# Mutating a nanobody against an aphid SUMO-like protein

The starting design was a 122-residue nanobody modelled against a Rad60/SUMO-like domain-containing protein from Aphis gossypii.

Target sequence: MTEDKGEDATEYMNLKILGHDNSVTPFKIKKHALLIKCLKTYFKIIGLDRVSVIFSFDGHRIIKTDTPSSLEMKEGDVIEVFLRQIGG

Starting nanobody: QVQLQESGGGLVQAGGSLRLSCAVSGSISNINAIGWYRQAPGKQREFVASIRSAGGTFYRDSVKGRFTISRDNAKNTVYLQMNSLKPEDTAVYYCNADVSVGADGFNSEEYWGQGTQVTVSS

Co-folded model of the target and the binder:
Amino acid sequence: MTEDKGEDATEYMNLKILGHDNSVTPFKIKKHALLIKCLKTYFKIIGLDRVSVIFSFDGHRIIKTDTPSSLEMKEGDVIEVFLRQIGG
Amino acid sequence: QVQLQESGGGLVQAGGSLRLSCAVSGSISNINAIGWYRQAPGKQREFVASIRSAGGTFYRDSVKGRFTISRDNAKNTVYLQMNSLKPEDTAVYYCNADVSVGADGFNSEEYWGQGTQVTVSS
């Protein structure tokens, strides 16, 4: 992957999802695209039935309007997956 | 149910300042983030700034250092302090809230205010 393309072509970023099991799943996304679409696809693939999850970047829950740009993400940044527990 | 009411827009000369307010009512304990977006005529709505329930703030590059988002929990109000305004900042500014619906991290609703006009003259 070359980082010398400038800013005018495709604004793709390579990001990673760190699963609750410490697995790493790389993915590409345009910097202005909604993260939640990619994250929903990840959730379906991992098949975590009967479990709620939270996707987090830098300690903040990712919301429906977040993009890599709106979260000020950089190439290679990591999104963490946490299991949501009732009561704690 | 969350209702958002923006205020503080107006006409200001370049280099001037405005403070926008977003008064929030309803079930505010479930709000994940409140943000400001703007839309100029003929353009798509764009992200300006957000403040998260954990206190983190994020900004569009072109407003960093000039705009500051803050929250007053006692008044249930989010502010956008806009300094060093430029004609390019002219737009309708919208407040947005992302609100959890249940325990699932994908279940949330977006609420939008009516917008407030900001016009920056040269």
């Amino acid at each position: 992957m070359t980082e010398d393309k400038g800013e005018d072509a495709t604004e793709y970023m390579n990001l990673k999802i760190l699963g609750h099991d410490n697995s790493v799943t790389p993915f590409k996304i345009k910097k202005h695209a909604l993260l939640i679409k990619c994250l929903k696809t990840y959730f379906k693939i991992i098949g975590l039935d009967r479990v709620s999850v939270i996707f987090s970047f830098d300690g903040h829950r990712i919301i429906k309007t977040d993009t890599p740009s709106s979260l000020e993400m950089k190439e290679g940044d990591v999104i963490e997956v946490f299991l949501r527990q009732i009561g704690g | 149910q969350v209702q958002l009411q923006e205020s503080g827009g107006g006409l200001v000369q370049a280099g001037g300042s405005l403070r926008l307010s977003c008064a929030v009512s309803g079930s505010i304990s479930n709000i994940n983030a409140i943000g400001w977006y703007r839309q100029a005529p003929g353009k798509q709505r764009e992200f300006v700034a957000s403040i998260r329930s954990a206190g983190g703030t994020f900004y569009r590059d072109s407003v960093k250092g000039r705009f500051t988002i803050s929250r007053d929990n006692a008044k249930n109000t989010v502010y956008l302090q806009m300094n060093s305004l430029k004609p390019e900042d002219t737009a309708v500014y919208y407040c947005n809230a992302d609100v959890s619906v249940g325990a699932d991290g994908f279940n949330s609703e977006e609420y939008w205010g009516q917008g407030t006009q900001v016009t920056v003259s040269s």

The nanobody lay across the target's loop from His60 to Asp66. Its CDR3 set Phe106 against target Ile36, Leu39, Lys40, Phe43 and Phe55. In CDR2, Arg52 formed a salt bridge with target Asp66, and Phe58 rested on target His60, Leu71 and Glu72. Framework Tyr37 hydrogen-bonded to target Thr65.

Numbering is sequential along each chain, without an antibody scheme. All structures and outcomes were computed, and none was confirmed by experiment. Each trial was compared with the parent, the best design up to that point.

## Trial 1: G56L + Y59G

In CDR2, Gly56 grazed target His60, and the Tyr59 backbone hydrogen-bonded to target Glu72. Predicted affinity fell sharply, and no reliable complex emerged. Glycine at 59 may have loosened the backbone, though either mutation could have been responsible.

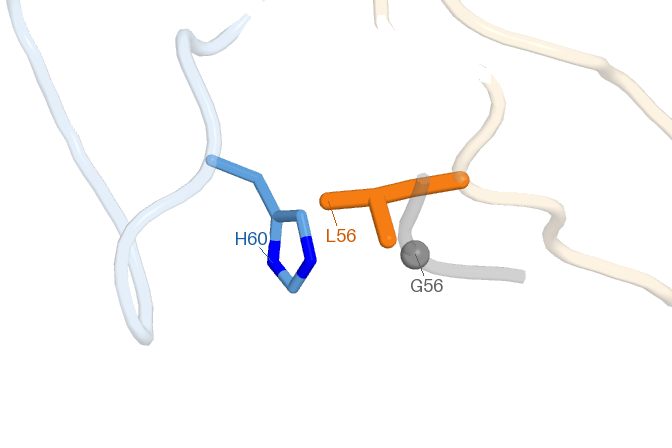
G56L beside target His60, with the old side chain gray, the new one orange and target residues blue. Dashes in these pictures mark polar contacts in a single prediction; a bond that most other predictions lack is treated as absent in the text.

## Trial 2: F58H + D98Y

The nanobody's Phe58 lay against target His60, Leu71 and Glu72, and its Asp98 against target Ile63. The variant came out far behind in the prediction, without a dependable pose. Histidine offers less hydrophobic surface, and tyrosine may have crowded position 98.

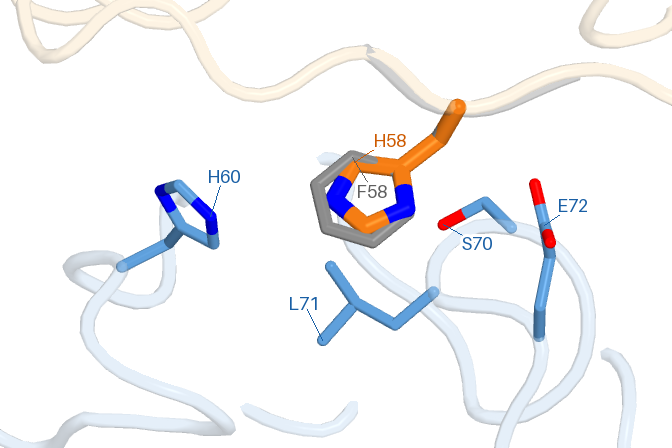
F58H, overlaid on the parent's pose, near target His60, Leu71 and Glu72.

## Trial 3: R52E + F106S

Nanobody Arg52 paired with target Asp66, while Phe106 occupied the hydrophobic patch around target Phe43 and Phe55. Predicted binding was greatly reduced, and the pose became uncertain. Glutamate would be expected to repel target Asp66, and serine to leave the patch uncovered.

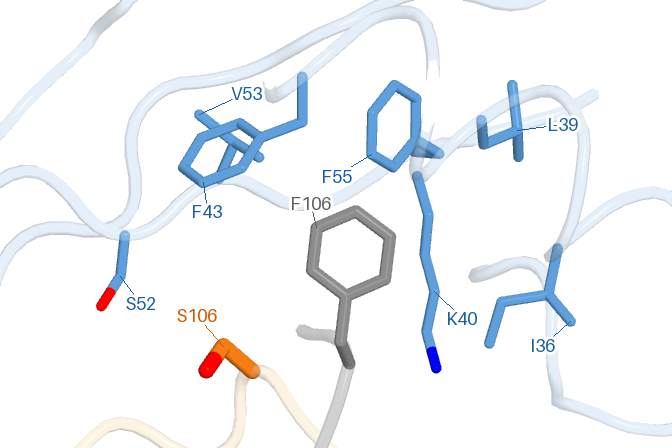
F106S, overlaid on the parent's pose, facing target Ile36, Leu39, Phe43 and Phe55.

## Trial 4: G56Y + G105S

Gly56 in CDR2 and Gly105 in CDR3 only brushed target His60 and Val53, respectively. Predicted affinity rose, and this became the parent.

Tyr56 now packed against target His60. Ser105 made a backbone-to-backbone hydrogen bond with target Val53 and also bonded to the target's Phe55 backbone. Its neighbours Asp104 and Phe106 settled onto target Val53, although a few contacts elsewhere disappeared. CDR3 had apparently fastened onto the target's strand, but the two mutations' shares could not be separated.

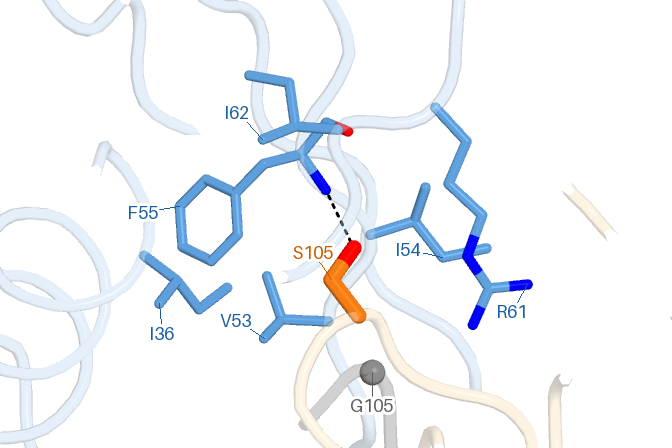
G105S beside target Val53, Ile54 and Phe55.

## Trial 5: S105N

The nanobody's Ser105 hydrogen-bonded to the backbones of target Val53 and Phe55. With asparagine there, the design came out behind in the prediction.

Asn105 bonded to the backbones of target Phe55 and Ile62, but the Val53 bond vanished. Neighbouring Phe106 also lost its hold on target Val53 and Lys64. The larger side chain probably shifted the loop.

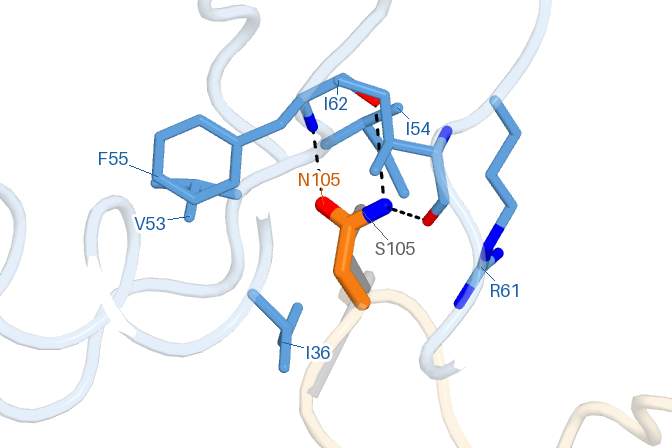
S105N among target Val53, Phe55 and Ile62.

## Trial 6: Y56S + S105D

Tyr56 covered target His60, and Ser105 tied CDR3 to the target's strand. Predicted binding was reduced.

Ser56 scarcely reached target His60. Asp105 gained a salt bridge with target Arg61, but residues 104 to 106 all lost their contacts with target Val53. As with asparagine, a larger residue at 105 seemed to disturb the fit, though losing the tyrosine may also have mattered.

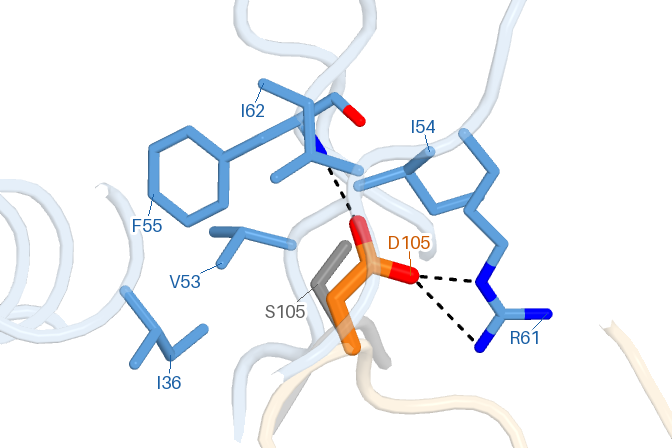
S105D near target Val53, Phe55 and Arg61.

## Trial 7: N96K + S100T

In CDR3, Asn96 lightly touched target Thr65, and Ser100 hydrogen-bonded to target Arg61. Predicted affinity fell steeply.

Lys96 packed against and bonded to target Thr65, while Thr100 lost the bond to target Arg61. Nanobody Tyr37 stopped packing on target Thr65, and Asp98 lost its bond to the target's Lys64 backbone. The long lysine may have gained its contacts at its neighbours' expense.

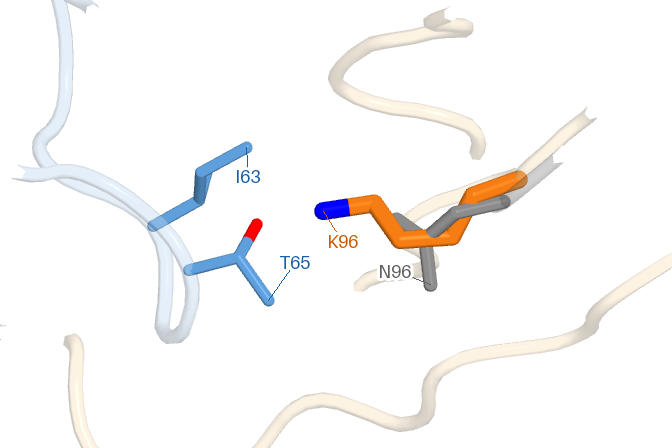
N96K beside target Ile63 and Thr65.

## Trial 8: N96R

Nanobody Asn96, at the edge of target Thr65, was mutated alone. The prediction put this variant far behind and gave no trustworthy pose. Together with the lysine result, this suggested that a long, positive side chain fitted poorly so near target Lys64.

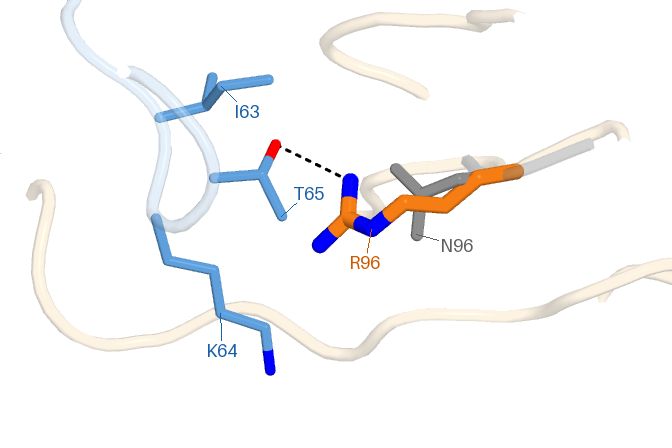
N96R near target Ile63, Lys64 and Thr65.

## Trial 9: D98N

Asp98 in CDR3 rested on target Ile63 and hydrogen-bonded to the backbone of target Lys64. Swapping its acid for an amide greatly reduced predicted binding.

Asn98 kept the packing but lost the bond. Nanobody Phe106 also lost its bond to target Lys64, and Arg52 slipped off target Ile63. A charged carboxylate is a stronger hydrogen-bond acceptor than an amide, and it probably helped position the surrounding residues.

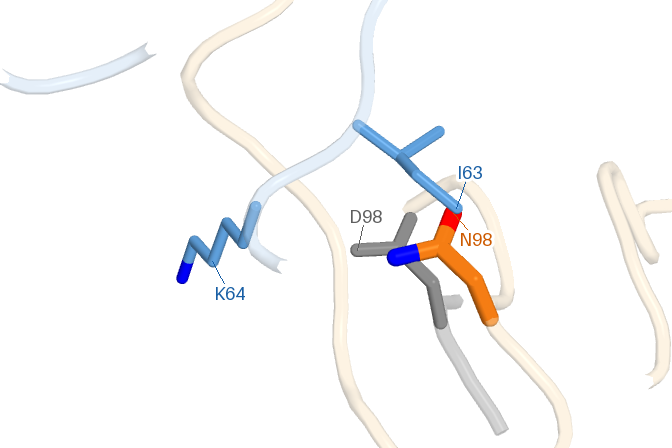
D98N against target Ile63 and Lys64.

## Trial 10: N32D + E110K

Asn32 in CDR1 skimmed target Arg61 and Ile63, while Glu110 in CDR3 lay against target Lys64 and Thr65. There was a large fall in predicted affinity, with no reliable pose. A positive charge beside target Lys64 was a plausible cause, but N32D could also have contributed.

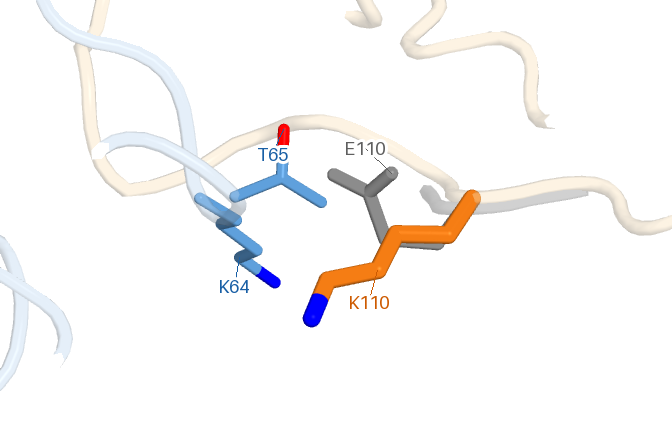
E110K beside target Lys64 and Thr65.

## Trial 11: F58S + S108H

Nanobody Phe58 spanned target His60, Leu71 and Glu72, and the Ser108 backbone bonded to target Lys64. This pair finished far behind in the prediction and could not be placed with confidence. Serine presumably left the ring's space empty, while histidine's effect remained unclear.

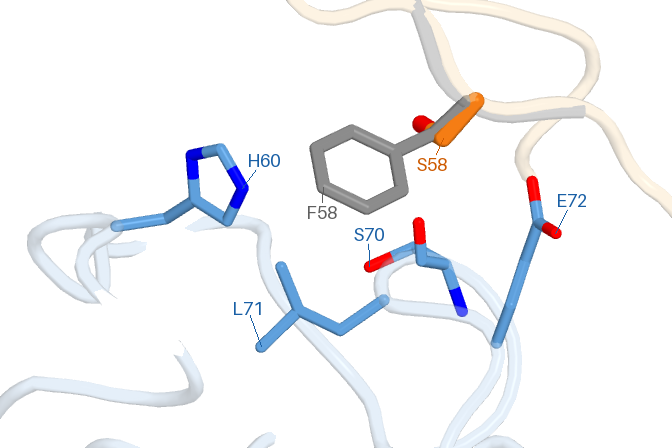
F58S, overlaid on the parent's pose, facing target His60, Leu71 and Glu72.

## Trial 12: F58V + A103L

Nanobody Phe58 made the same contacts, and Ala103 grazed target Ser52, Ile54 and Arg61. Predicted binding was severely reduced, leaving the pose unresolved. Valine is hydrophobic but may have been too short to replace the ring, although Leu103 could have shared the blame.

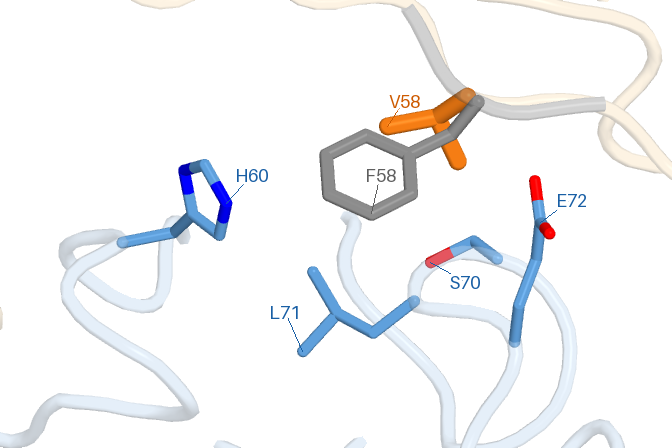
F58V, overlaid on the parent's pose, near target His60, Leu71 and Glu72.

## Trial 13: S108D

Ser108 in CDR3 held target Lys64 through a backbone hydrogen bond. With aspartate there, the design came out ahead in the prediction and became the parent.

Asp108 kept that bond, packed against target Lys64 and formed a salt bridge with target Arg61. Nanobody Trp112 took over from Glu110 in touching target Thr65. The gain likely came from placing an acid near two basic residues while preserving the backbone contact.

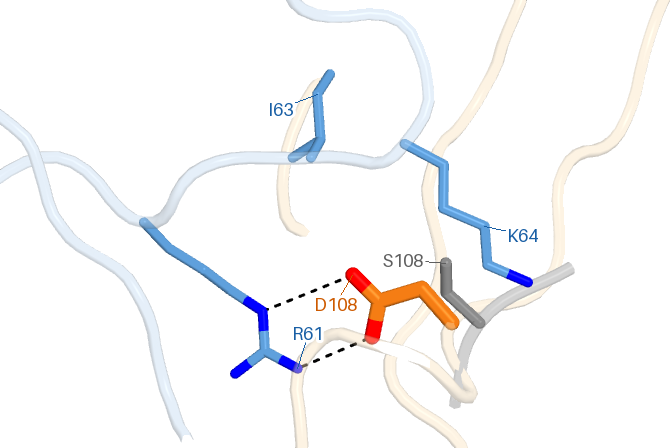
S108D near target Arg61 and Lys64.

## Trial 14: S100D + A103R

In this parent's CDR3, Ser100 only brushed target Arg61, and Ala103 sat loosely by target Ser52, Val53, Ile54 and Arg84. Predicted binding was improved, and both mutations were carried forward.

Asp100 formed salt bridges with target Arg61 and Arg84, the Arg103 backbone bonded to target Arg84, and Ser105 now packed against target Phe55. Charge pairing was an appealing explanation, but neither mutation was tried alone.

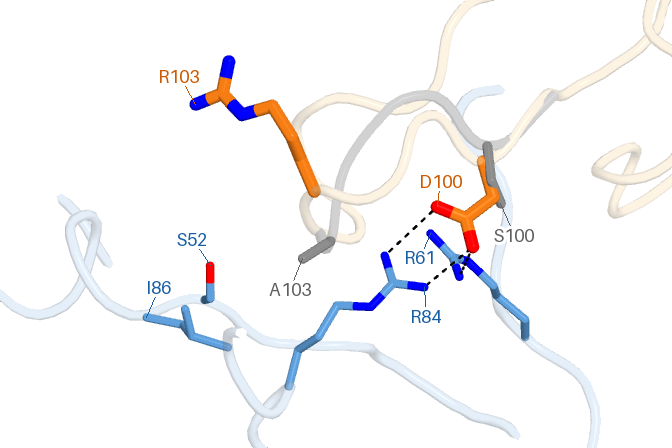
S100D + A103R near target Ser52, Arg61 and Arg84.

## Trial 15: Y56K + S105G

Nanobody Tyr56 leaned on target His60, while Ser105 gripped target Val53 and Phe55. Predicted affinity fell a long way.

Lys56 still packed against target His60, but Gly105 lost both hydrogen bonds and made only glancing contacts. That pointed toward serine as an anchor for CDR3, without excluding a cost from the lysine.

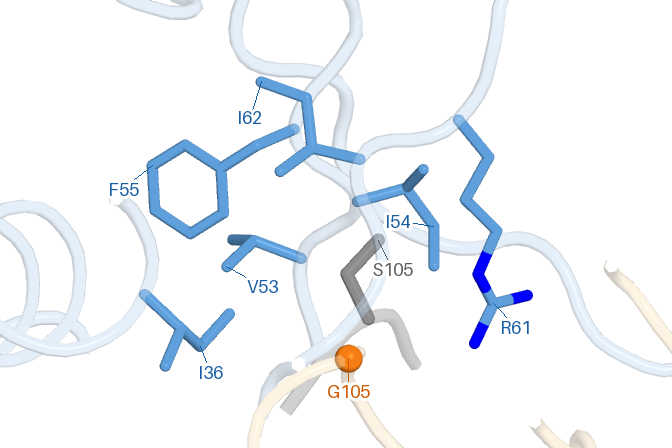
S105G beside target Val53, Ile54 and Phe55.

## Trial 16: G102N

Gly102 in CDR3 just reached target Arg84. Predicted binding was essentially unchanged, so the parent stayed.

Asn102 only skimmed target Ser52 and Arg84. Nanobody Asp100 and Arg103 lost their bonds to target Arg84, and Asp104 left target Val53, suggesting that these contacts contributed little.

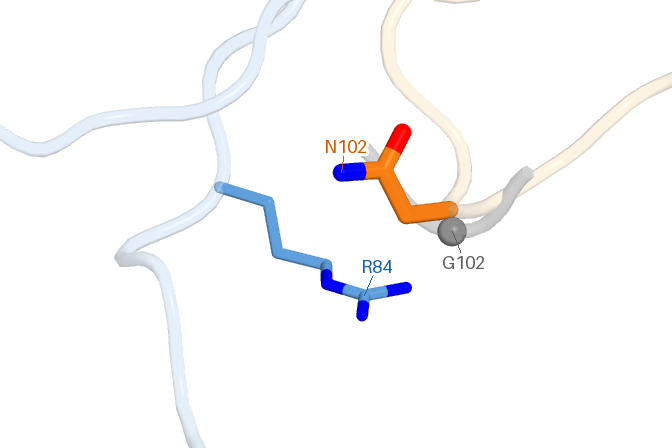
G102N beside target Arg84.

## Trial 17: F58R + R103Q

The nanobody's Phe58 rested on target His60, Leu71 and Glu72, and its Arg103 backbone bonded to target Arg84. The variant landed well behind the parent in the prediction, by a large margin.

Arg58 touched target Leu71 and bonded to its backbone, but no longer packed against target His60 or Glu72. Gln103 kept the backbone bond, so losing the ring seemed the likelier cause.

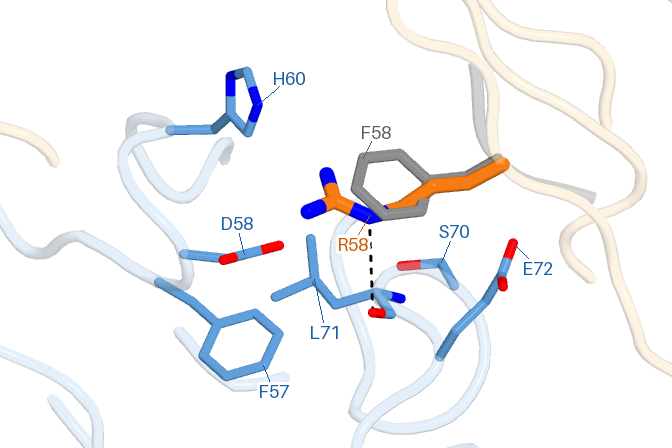
F58R among target His60, Leu71 and Glu72.

## Trial 18: D100P + D108I

Both CDR3 aspartates formed salt bridges with target Arg61, and Asp108 also held target Lys64. Predicted binding was drastically reduced, and no dependable complex formed. Neither replacement could pair with arginine, and proline may also have distorted the loop.

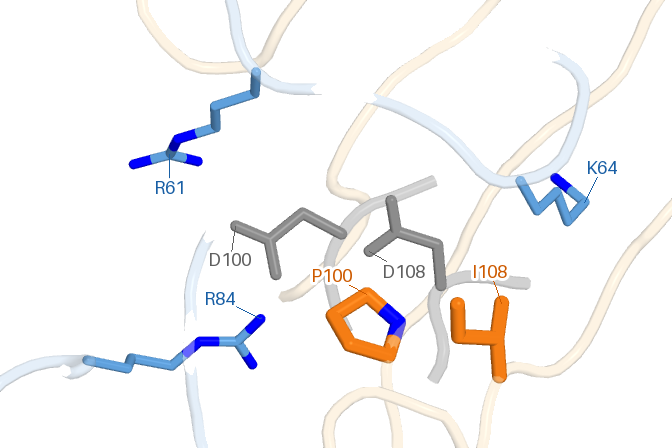
D100P + D108I near target Arg61, Lys64 and Arg84.

## The resulting design

The best design came from trial 14 and carried G56Y + S100D + A103R + G105S + S108D. It came out far ahead of the start in the prediction, with a confidently modelled interface.

Final nanobody: QVQLQESGGGLVQAGGSLRLSCAVSGSISNINAIGWYRQAPGKQREFVASIRSAGYTFYRDSVKGRFTISRDNAKNTVYLQMNSLKPEDTAVYYCNADVDVGRDSFNDEEYWGQGTQVTVSS

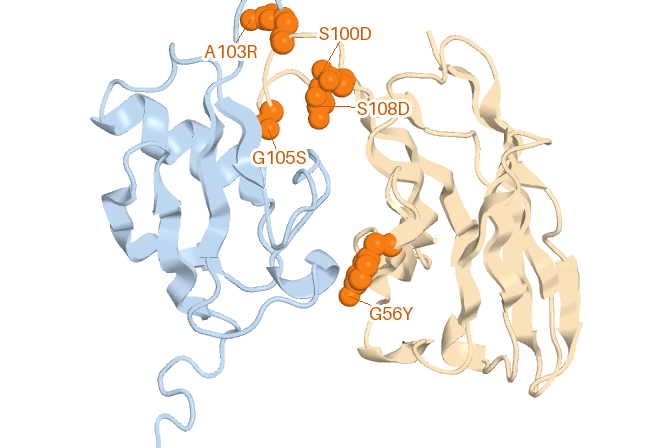
The whole final complex, with the target pale blue, the nanobody pale orange and mutated side chains as orange spheres.

## What this target wants from a binder

The predictions favored acidic CDR3 residues facing the target's basic loop. Aspartate at 98 bonded to the target's Lys64 backbone, and aspartate at 108 paired with target Arg61; single mutations supported both. Aspartate at 100 fitted the same pattern, with less direct evidence.

They also favored serine at nanobody position 105, small enough to bond along target Val53 and Phe55, with Phe106 covering the adjacent hydrophobic patch. In CDR2, they favored Tyr56 and Phe58 against target His60, and Arg52 opposite target Asp66. Support for these aromatic residues and Arg52 came from paired mutations and modelled contacts, so it was less certain.

The changes to avoid, by these predictions, were long basic residues at nanobody position 96, an amide at 98, larger residues at 105, and probably lysine at 110 or any loss of the ring at 58. New contacts tended to accompany a predicted gain only when the existing hold on the target's strand and loop survived.